The target is a SnoaL-like protein from Actinophytocola.

Target sequence: MLDPIELADRYVAVWNEPSSEVRRATVGALWADDGMHFLQPPDEAAKAAERLSLVAVFQARGHDQLTARVERAYDEFVAPGTMTFRRHGDVARVHDVVRLGWEAVSGDAVVGWGTDVLLLDADGRIRADYQFIEA

Starting nanobody, numbered sequentially along the chain: QVQLVESGGGLVQPRGSLRLSCAASGFTKSILFVSWYRQAPGKEREMVSTISMSLDATNYSDSVKGRFTISRDNAKNTVYLHMNSLKPEDTAVYYCNAITLFSSPWGQGTQVTVSS

Predicted starting complex, target first:
């Protein structure tokens, strides 16, 4: 079972990984086979969805969808050179729950940050990841 | 990462028509919603119409429903506002706004003036 700090560092690293093959392999190593990722919708997206009588739900289930979710973030934010992600703050664990913080960095400037809450299965793999983008 | 440029504004007579364009550039696949807003002199900016980029679901404010239509052309990365049956009270600067995961960029606006 990974030390929580090592898990958090590997987790954040996958979002910066330029190799599609390594991203897929790392997703397979970190998430359970039926693992999930839930993204908190930004306020503006939730409001726009409500105007359309929709509920914004951003989720991925299983390694194929999880890999696609990670690749989309890499292609949108990291590949253009706009930003990279880094772990920030303490990593905390209570039973099978790990909480970690992260920052998005452009050059020397922090341009975003958030928190992930990881629920682990008995093998220490991520069964569910709740991602909060706080700015 | 996403930039928006509005065009198509101008002077038009009452009951006339105009088509506004909101051209997007940059990482346009990240855009979740596009909205048109307008701001008349001395008034607050108000929502006019919204389109979902994934579902093509649309919404309109009551003041424009039945007269305005929002649409998009993905090949051109452009969202349109087709304005018909224009009235003097439609006079405003029209802005487009995109909503992405990290940002909600705005265009600089295009002036629509409906003569009385």
């Amino acid at each position: 079972m990974l030390d929580p700090i090592e898990l958090a560092d590997r987790y954040v690293a996958v979002w910066n990984e330029p190799s599609s093959e390594v991203r897929r392999a790392t997703v397979g190593a970190l998430w359970a086979d039926d693992g999930m990722h839930f993204l908190q919708p930004p306020d503006e997206a939730a409001k726009a969805a409500e105007r359309l009588s929709l509920v914004a739900v951003f989720q991925a289930r299983g390694h194929d969808q999880l890999t696609a979710r990670v690749e989309r973030a890499y292609d949108e934010f990291v590949a253009p050179g706009t930003m990279t992600f880094r772990r920030h703050g303490d990593v905390a664990r209570v039973h099978d729950v790990v909480r970690l913080g992260w920052e998005a960095v452009s050059g020397d400037a922090v341009v975003g940050w958030g928190t992930d809450v990881l629920l682990l299965d008995a093998d220490g793999r991520i069964r569910a990841d709740y991602q909060f983008i706080e700015a | 990462q996403v930039q928006l440029v509005e065009s198509g504004g101008g002077l038009v007579q009452p009951r006339g028509s105009l088509r506004l364009s909101c051209a997007a550039s940059g990482f346009t696949k990240s855009i979740l919603f596009v909205s048109w807003y307008r701001q008349a002199p001395g008034k607050e900016r108000e929502m006019v119409s919204t389109i979902s980029m994934s579902l093509d679901a649309t919404n309109y404010s009551d003041s424009v429903k039945g007269r305005f239509t929002i649409s998009r052309d993905n090949a051109k990365n452009t969202v349109y506002l087709h304005m018909n049956s224009l009235k003097p009270e439609d006079t405003a600067v029209y802005y487009c706004n995109a909503i992405t995961l990290f940002s909600s960029p705005w265009g600089q606006g295009t002036q629509v003036t409906v003569s009385s």

Every structure here is a model, and every gain, loss or lack of effect is computed rather than measured.

Round 1 makes S30T/T58I, which scores below the starting design, our initial reference. In CDR1, S30 hydrogen-bonds to E76 on a target helix, whereas threonine only grazes E76 and R72. Binder position 58 hardly reaches the target's L52 with either side chain, so the lost bond is the likelier cause.

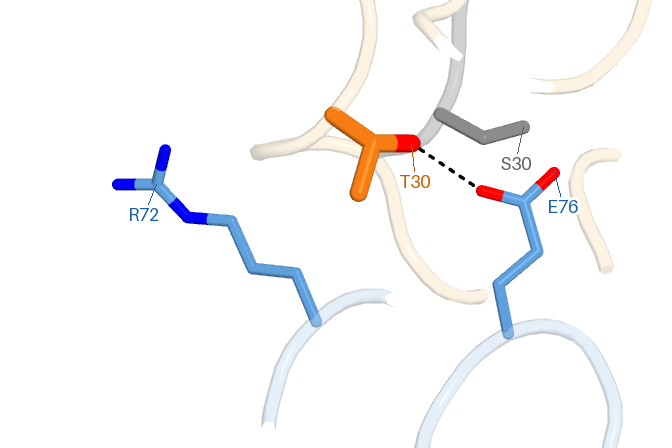
S30T beside target R72 and E76, with the old side chain gray, the new one orange and target residues blue. These views use one predicted model apiece and draw its polar contacts as dashes; the text counts only contacts that most of the models share.

Round 2, N59A/T100W, underperforms in silico. N59 in CDR2 lies against the target's R51 and hydrogen-bonds to its backbone, which an alanine side chain cannot do. In CDR3, W100 gains a hydrogen bond to target E76 and contact with F77, but binder F27 loses target D75. The new contacts apparently fail to cover the losses.

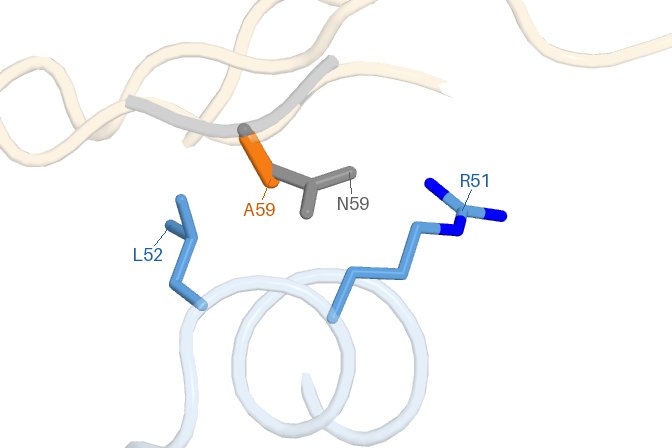
N59A with target R51 and L52.

Round 3 tries L32Q/F33Y in CDR1 and is predicted to be severely damaging. In the reference, L32 rests on the target's F58, and F33 covers a nonpolar helical patch of A45, A48, A49 and L52. The variant cannot be placed reliably. Both swaps bring polar groups to greasy surfaces, and either could be responsible.

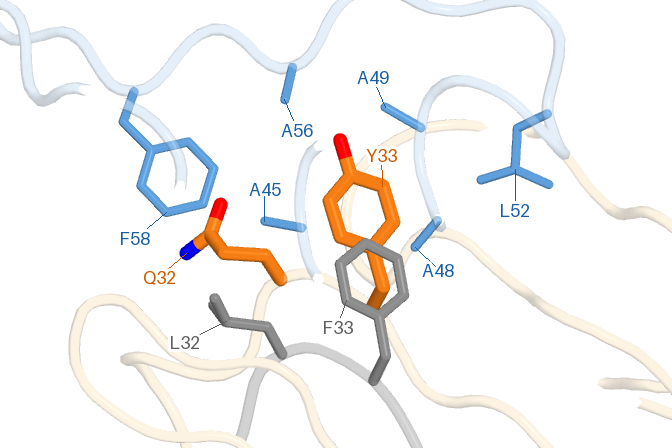
L32Q/F33Y with target A45, A48, A49, L52, A56 and F58.

With F27H/L101E in round 4, predicted binding is stronger. H27 in CDR1 keeps the phenylalanine's contacts with target D75 and E76. In CDR3, L101 lay against the target's strand residue L39; glutamate preserves that, reaches F58 and forms salt bridges with R69 and R72. Binder T100 also gains a hydrogen bond to target E76. Pairing an acid with two arginines plausibly drives the gain, though the swaps are not separated. Both enter the new reference.

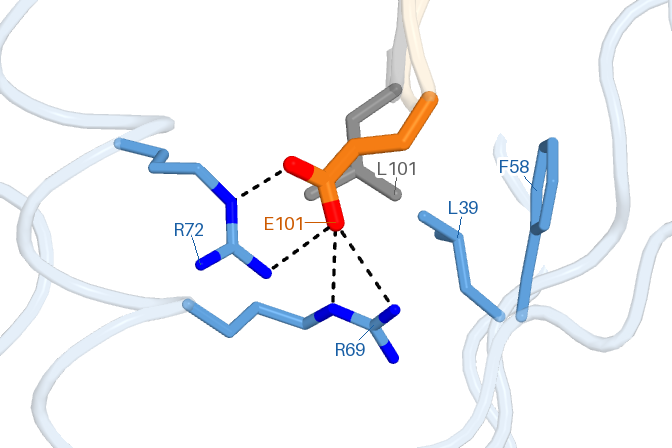
L101E with target L39, F58, R69 and R72, the old binder laid onto the new pose.

Round 5 brings F102G/S104A to CDR3 and scores far below the reference. F102 nestles among the target's L39, R69, R72, A73, F77 and I133, while glycine offers just a backbone hydrogen bond to E76. The pose shifts, and binder H27 loses target D75 and E76. S104 was only marginally engaged, so I suspect the missing ring.

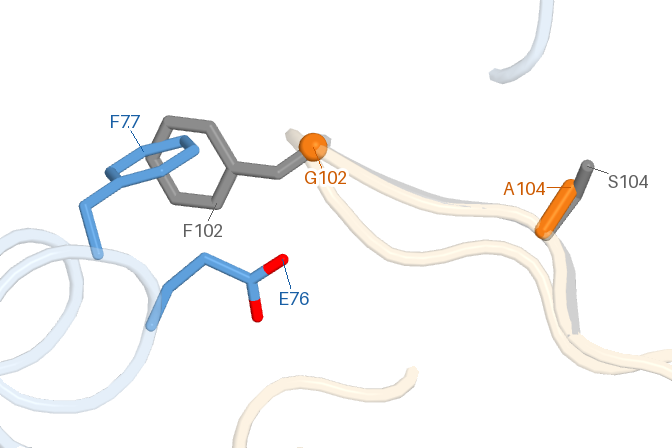
F102G/S104A with target E76 and F77, the old binder laid onto the new pose.

In round 6, L55I/I99L is computed to be highly unfavorable. Binder position 55 in CDR2 still meets target L54, and position 99 in CDR3 still meets E44 and A45. The binder's W106 loses E44, but the contacts do not really explain so large a drop from two isomeric swaps.

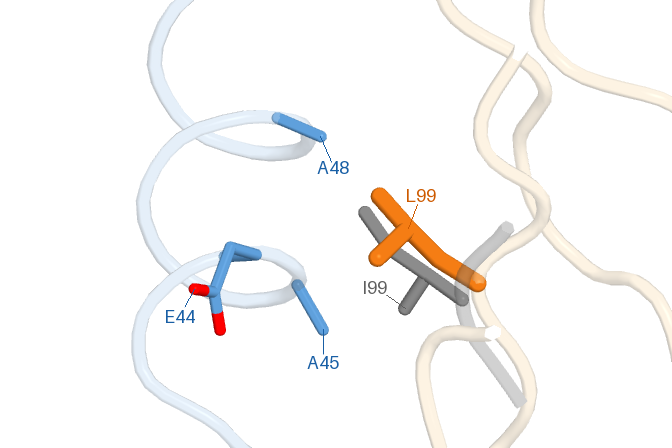
I99L with target E44, A45 and A48.

F33Y/E101A, in round 7, gives weaker predicted binding. Y33 stays on the target's helical patch, trading L54 for A45. A101 touches target F58 but gives up L39 and both salt bridges, and binder T100 loses its bond to target E76. This fits a useful role for the glutamate, although the tyrosine may share the blame.

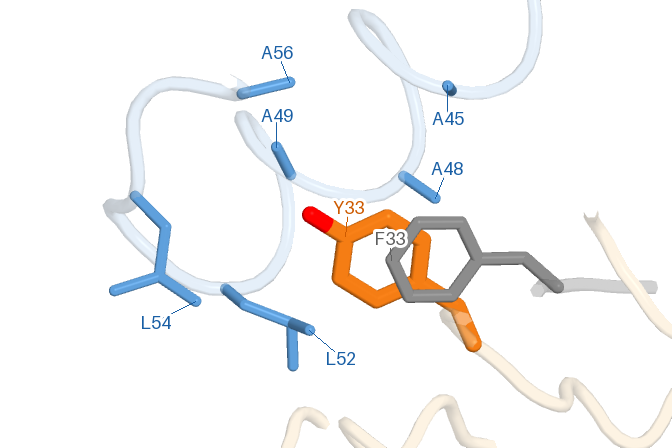
F33Y with target A45, A48, A49, L52, L54 and A56.

Round 8 returns to CDR3 with I99T/S103K, which outperforms the reference in silico. The smaller T99 keeps target A45 and releases E44, which now meets framework Y37 instead of W106. K103 exchanges the serine's hydrogen bond to target E76 for contact with F77, a ring that suits lysine's long aliphatic stem. Either swap could account for the gain, and both are carried forward.

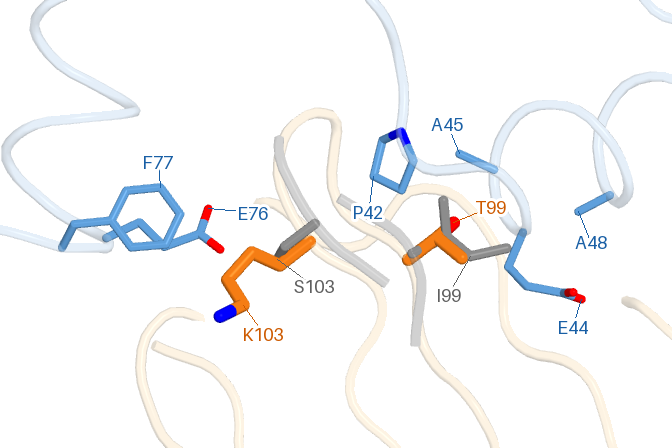
I99T/S103K with target P42, E44, A45, A48, E76 and F77.

Round 9 tests F33N alone, and predicted binding is much weaker. The phenylalanine spanned target A48, A49, L52 and L54, and with asparagine no dependable pose emerges. A short polar amide is presumably a poor cover for those methyl groups, and here no second swap clouds the comparison.

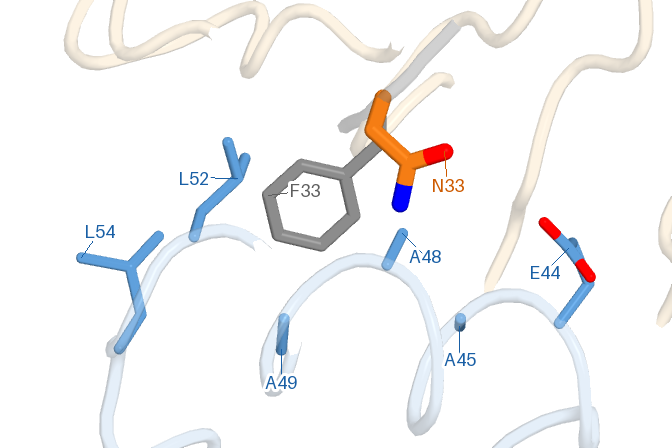
F33N with target E44, A45, A48, A49, L52 and L54, the variant laid onto the earlier design's pose.

A57S, the CDR2 swap of round 10, is predicted to be advantageous. Locally that is puzzling, since alanine sits against the target's L52 and serine merely brushes it. Farther away, binder F102 gains contact with target E76 and K103 forms a salt bridge to it, while H27 loses D75 and E76. The benefit may be indirect, through slightly different seating of the loops. This design becomes the reference.

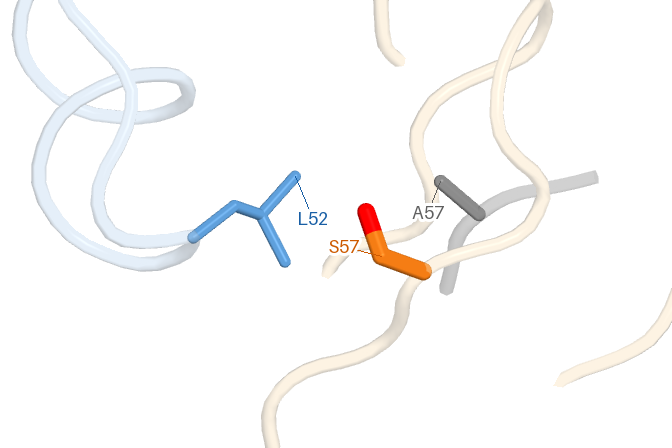
A57S next to target L52.

Round 11 makes the single swap K103L, which is computed to be unfavorable. Leucine keeps the target's F77 but loses both contact and salt bridge with E76, and a regained hydrogen bond from binder T100 to E76 does not compensate. Lysine probably suits this spot because it serves both the ring and the acid.

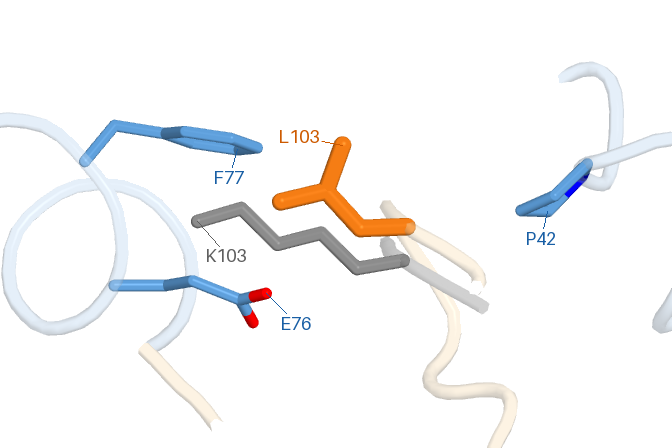
K103L with target P42, E76 and F77.

In round 12, T50E/T99N underperforms by a wide margin. E50 in CDR2 replaces the threonine's hydrogen bond to target R51 with a salt bridge, but binder S35 and N59 lose their own bonds to that residue. N99 bonds to the backbone of target A45 and lets go of E44, as does binder Y37. One charge pair may be poor payment for a disrupted network, though N99 could contribute too.

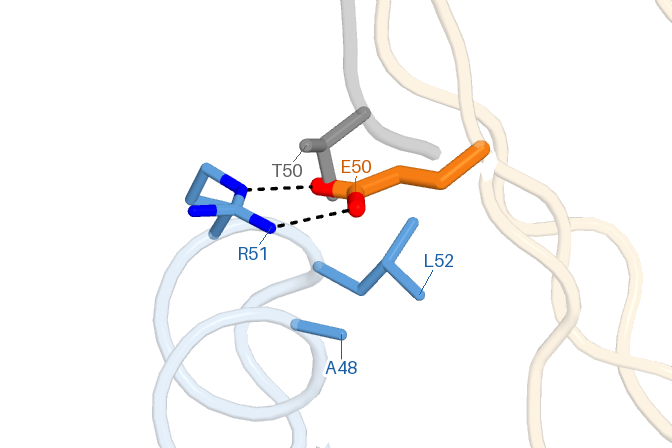
T50E with target A48, R51 and L52.

Round 13, F33I/E101Q, is predicted to be very damaging. The model settles on no clear pose. Isoleucine is hydrophobic but lacks the broad ring that covered the target's helical patch, and glutamine lacks the charge that paired with target R69 and R72. Their shares of the loss cannot be told apart.

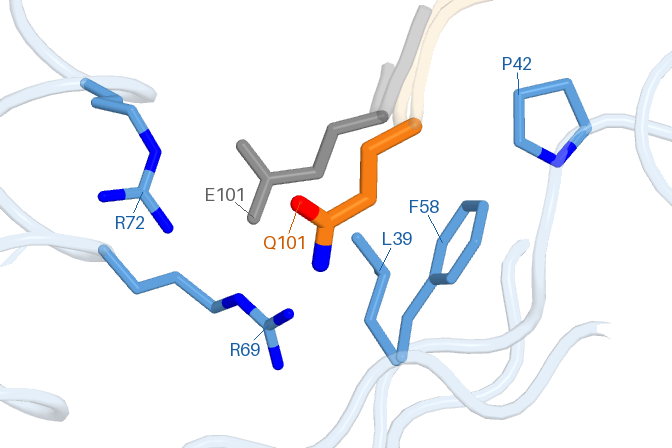
E101Q with target L39, P42, F58, R69 and R72, the variant laid onto the earlier design's pose.

F33L/S57T follows in round 14 and scores far below the reference. Again the binding mode is uncertain. S57 had little contact with the target to lose, so suspicion falls on L33, which suggests that hydrophobicity alone is insufficient there. An effect of T57 is not excluded.

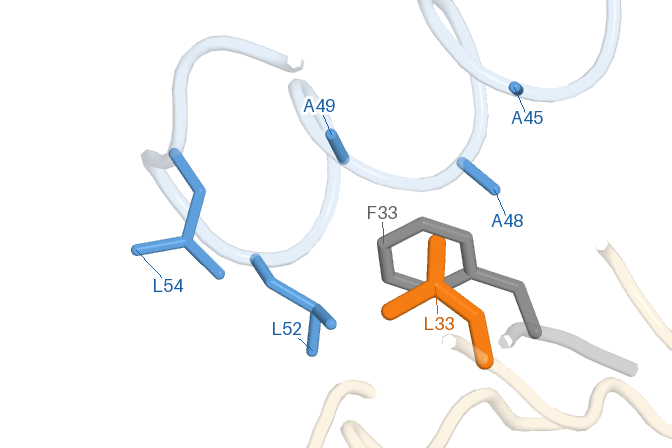
F33L with target A45, A48, A49, L52 and L54.

For S35N/T100Y in round 15, predicted binding is far weaker. N35 in CDR1 still hydrogen-bonds to target R51, and Y100 gains a bond to E76. However, binder Y37 loses target E44 and R51, and E101 loses L39. The larger side chains may unsettle their neighbors; as in round 2, an aromatic at binder position 100 reaches E76 in a design that fares worse.

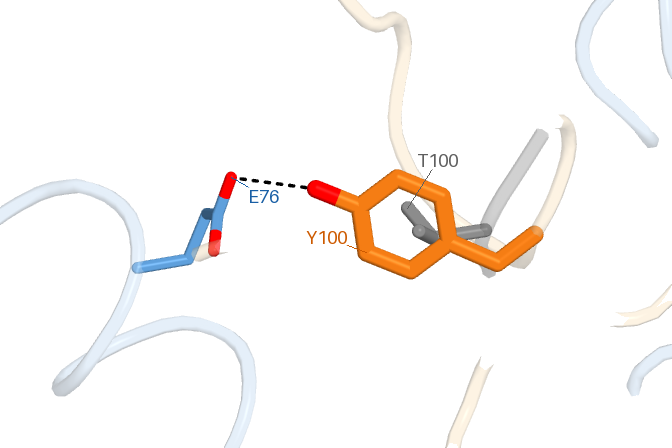
T100Y with target E76.

The best design is therefore the one from round 10. It carries F27H/A57S/I99T/L101E/S103K, scores far above the start and has a confidently modelled interface.

Final sequence: QVQLVESGGGLVQPRGSLRLSCAASGHTKSILFVSWYRQAPGKEREMVSTISMSLDSTNYSDSVKGRFTISRDNAKNTVYLHMNSLKPEDTAVYYCNATTEFKSPWGQGTQVTVSS

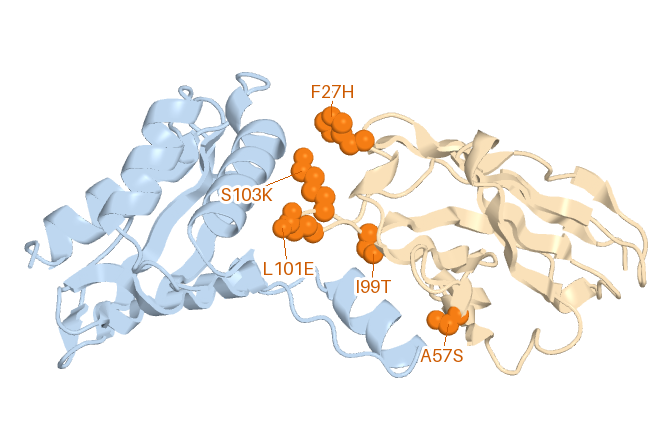
The final complex, target pale blue and binder pale orange, with side chains that differ from the start as orange spheres.

Against this target, the predictions favor two phenylalanine anchors: binder F33 over target A48, A49, L52 and L54, and binder F102 among target L39, R72, A73 and F77. Beside the second they favor complementary charges, with a glutamate at binder position 101 for target R69 and R72, and a lysine at 103 for E76 and F77. The target's R51 appears best served by neutral hydrogen-bonding partners, namely binder S35, Y37, T50 and N59. The favored design also keeps leucines at 32 and 55 against target F58 and L54, with small hydroxyl side chains at 57, 99 and 100.

The predictions argue against replacing either anchor, removing either charge, putting a bulky aromatic at binder position 100 or enlarging the side chains around target R51. Much of that evidence comes from paired swaps, so the warnings are firmest for F33N and K103L, which were tested alone.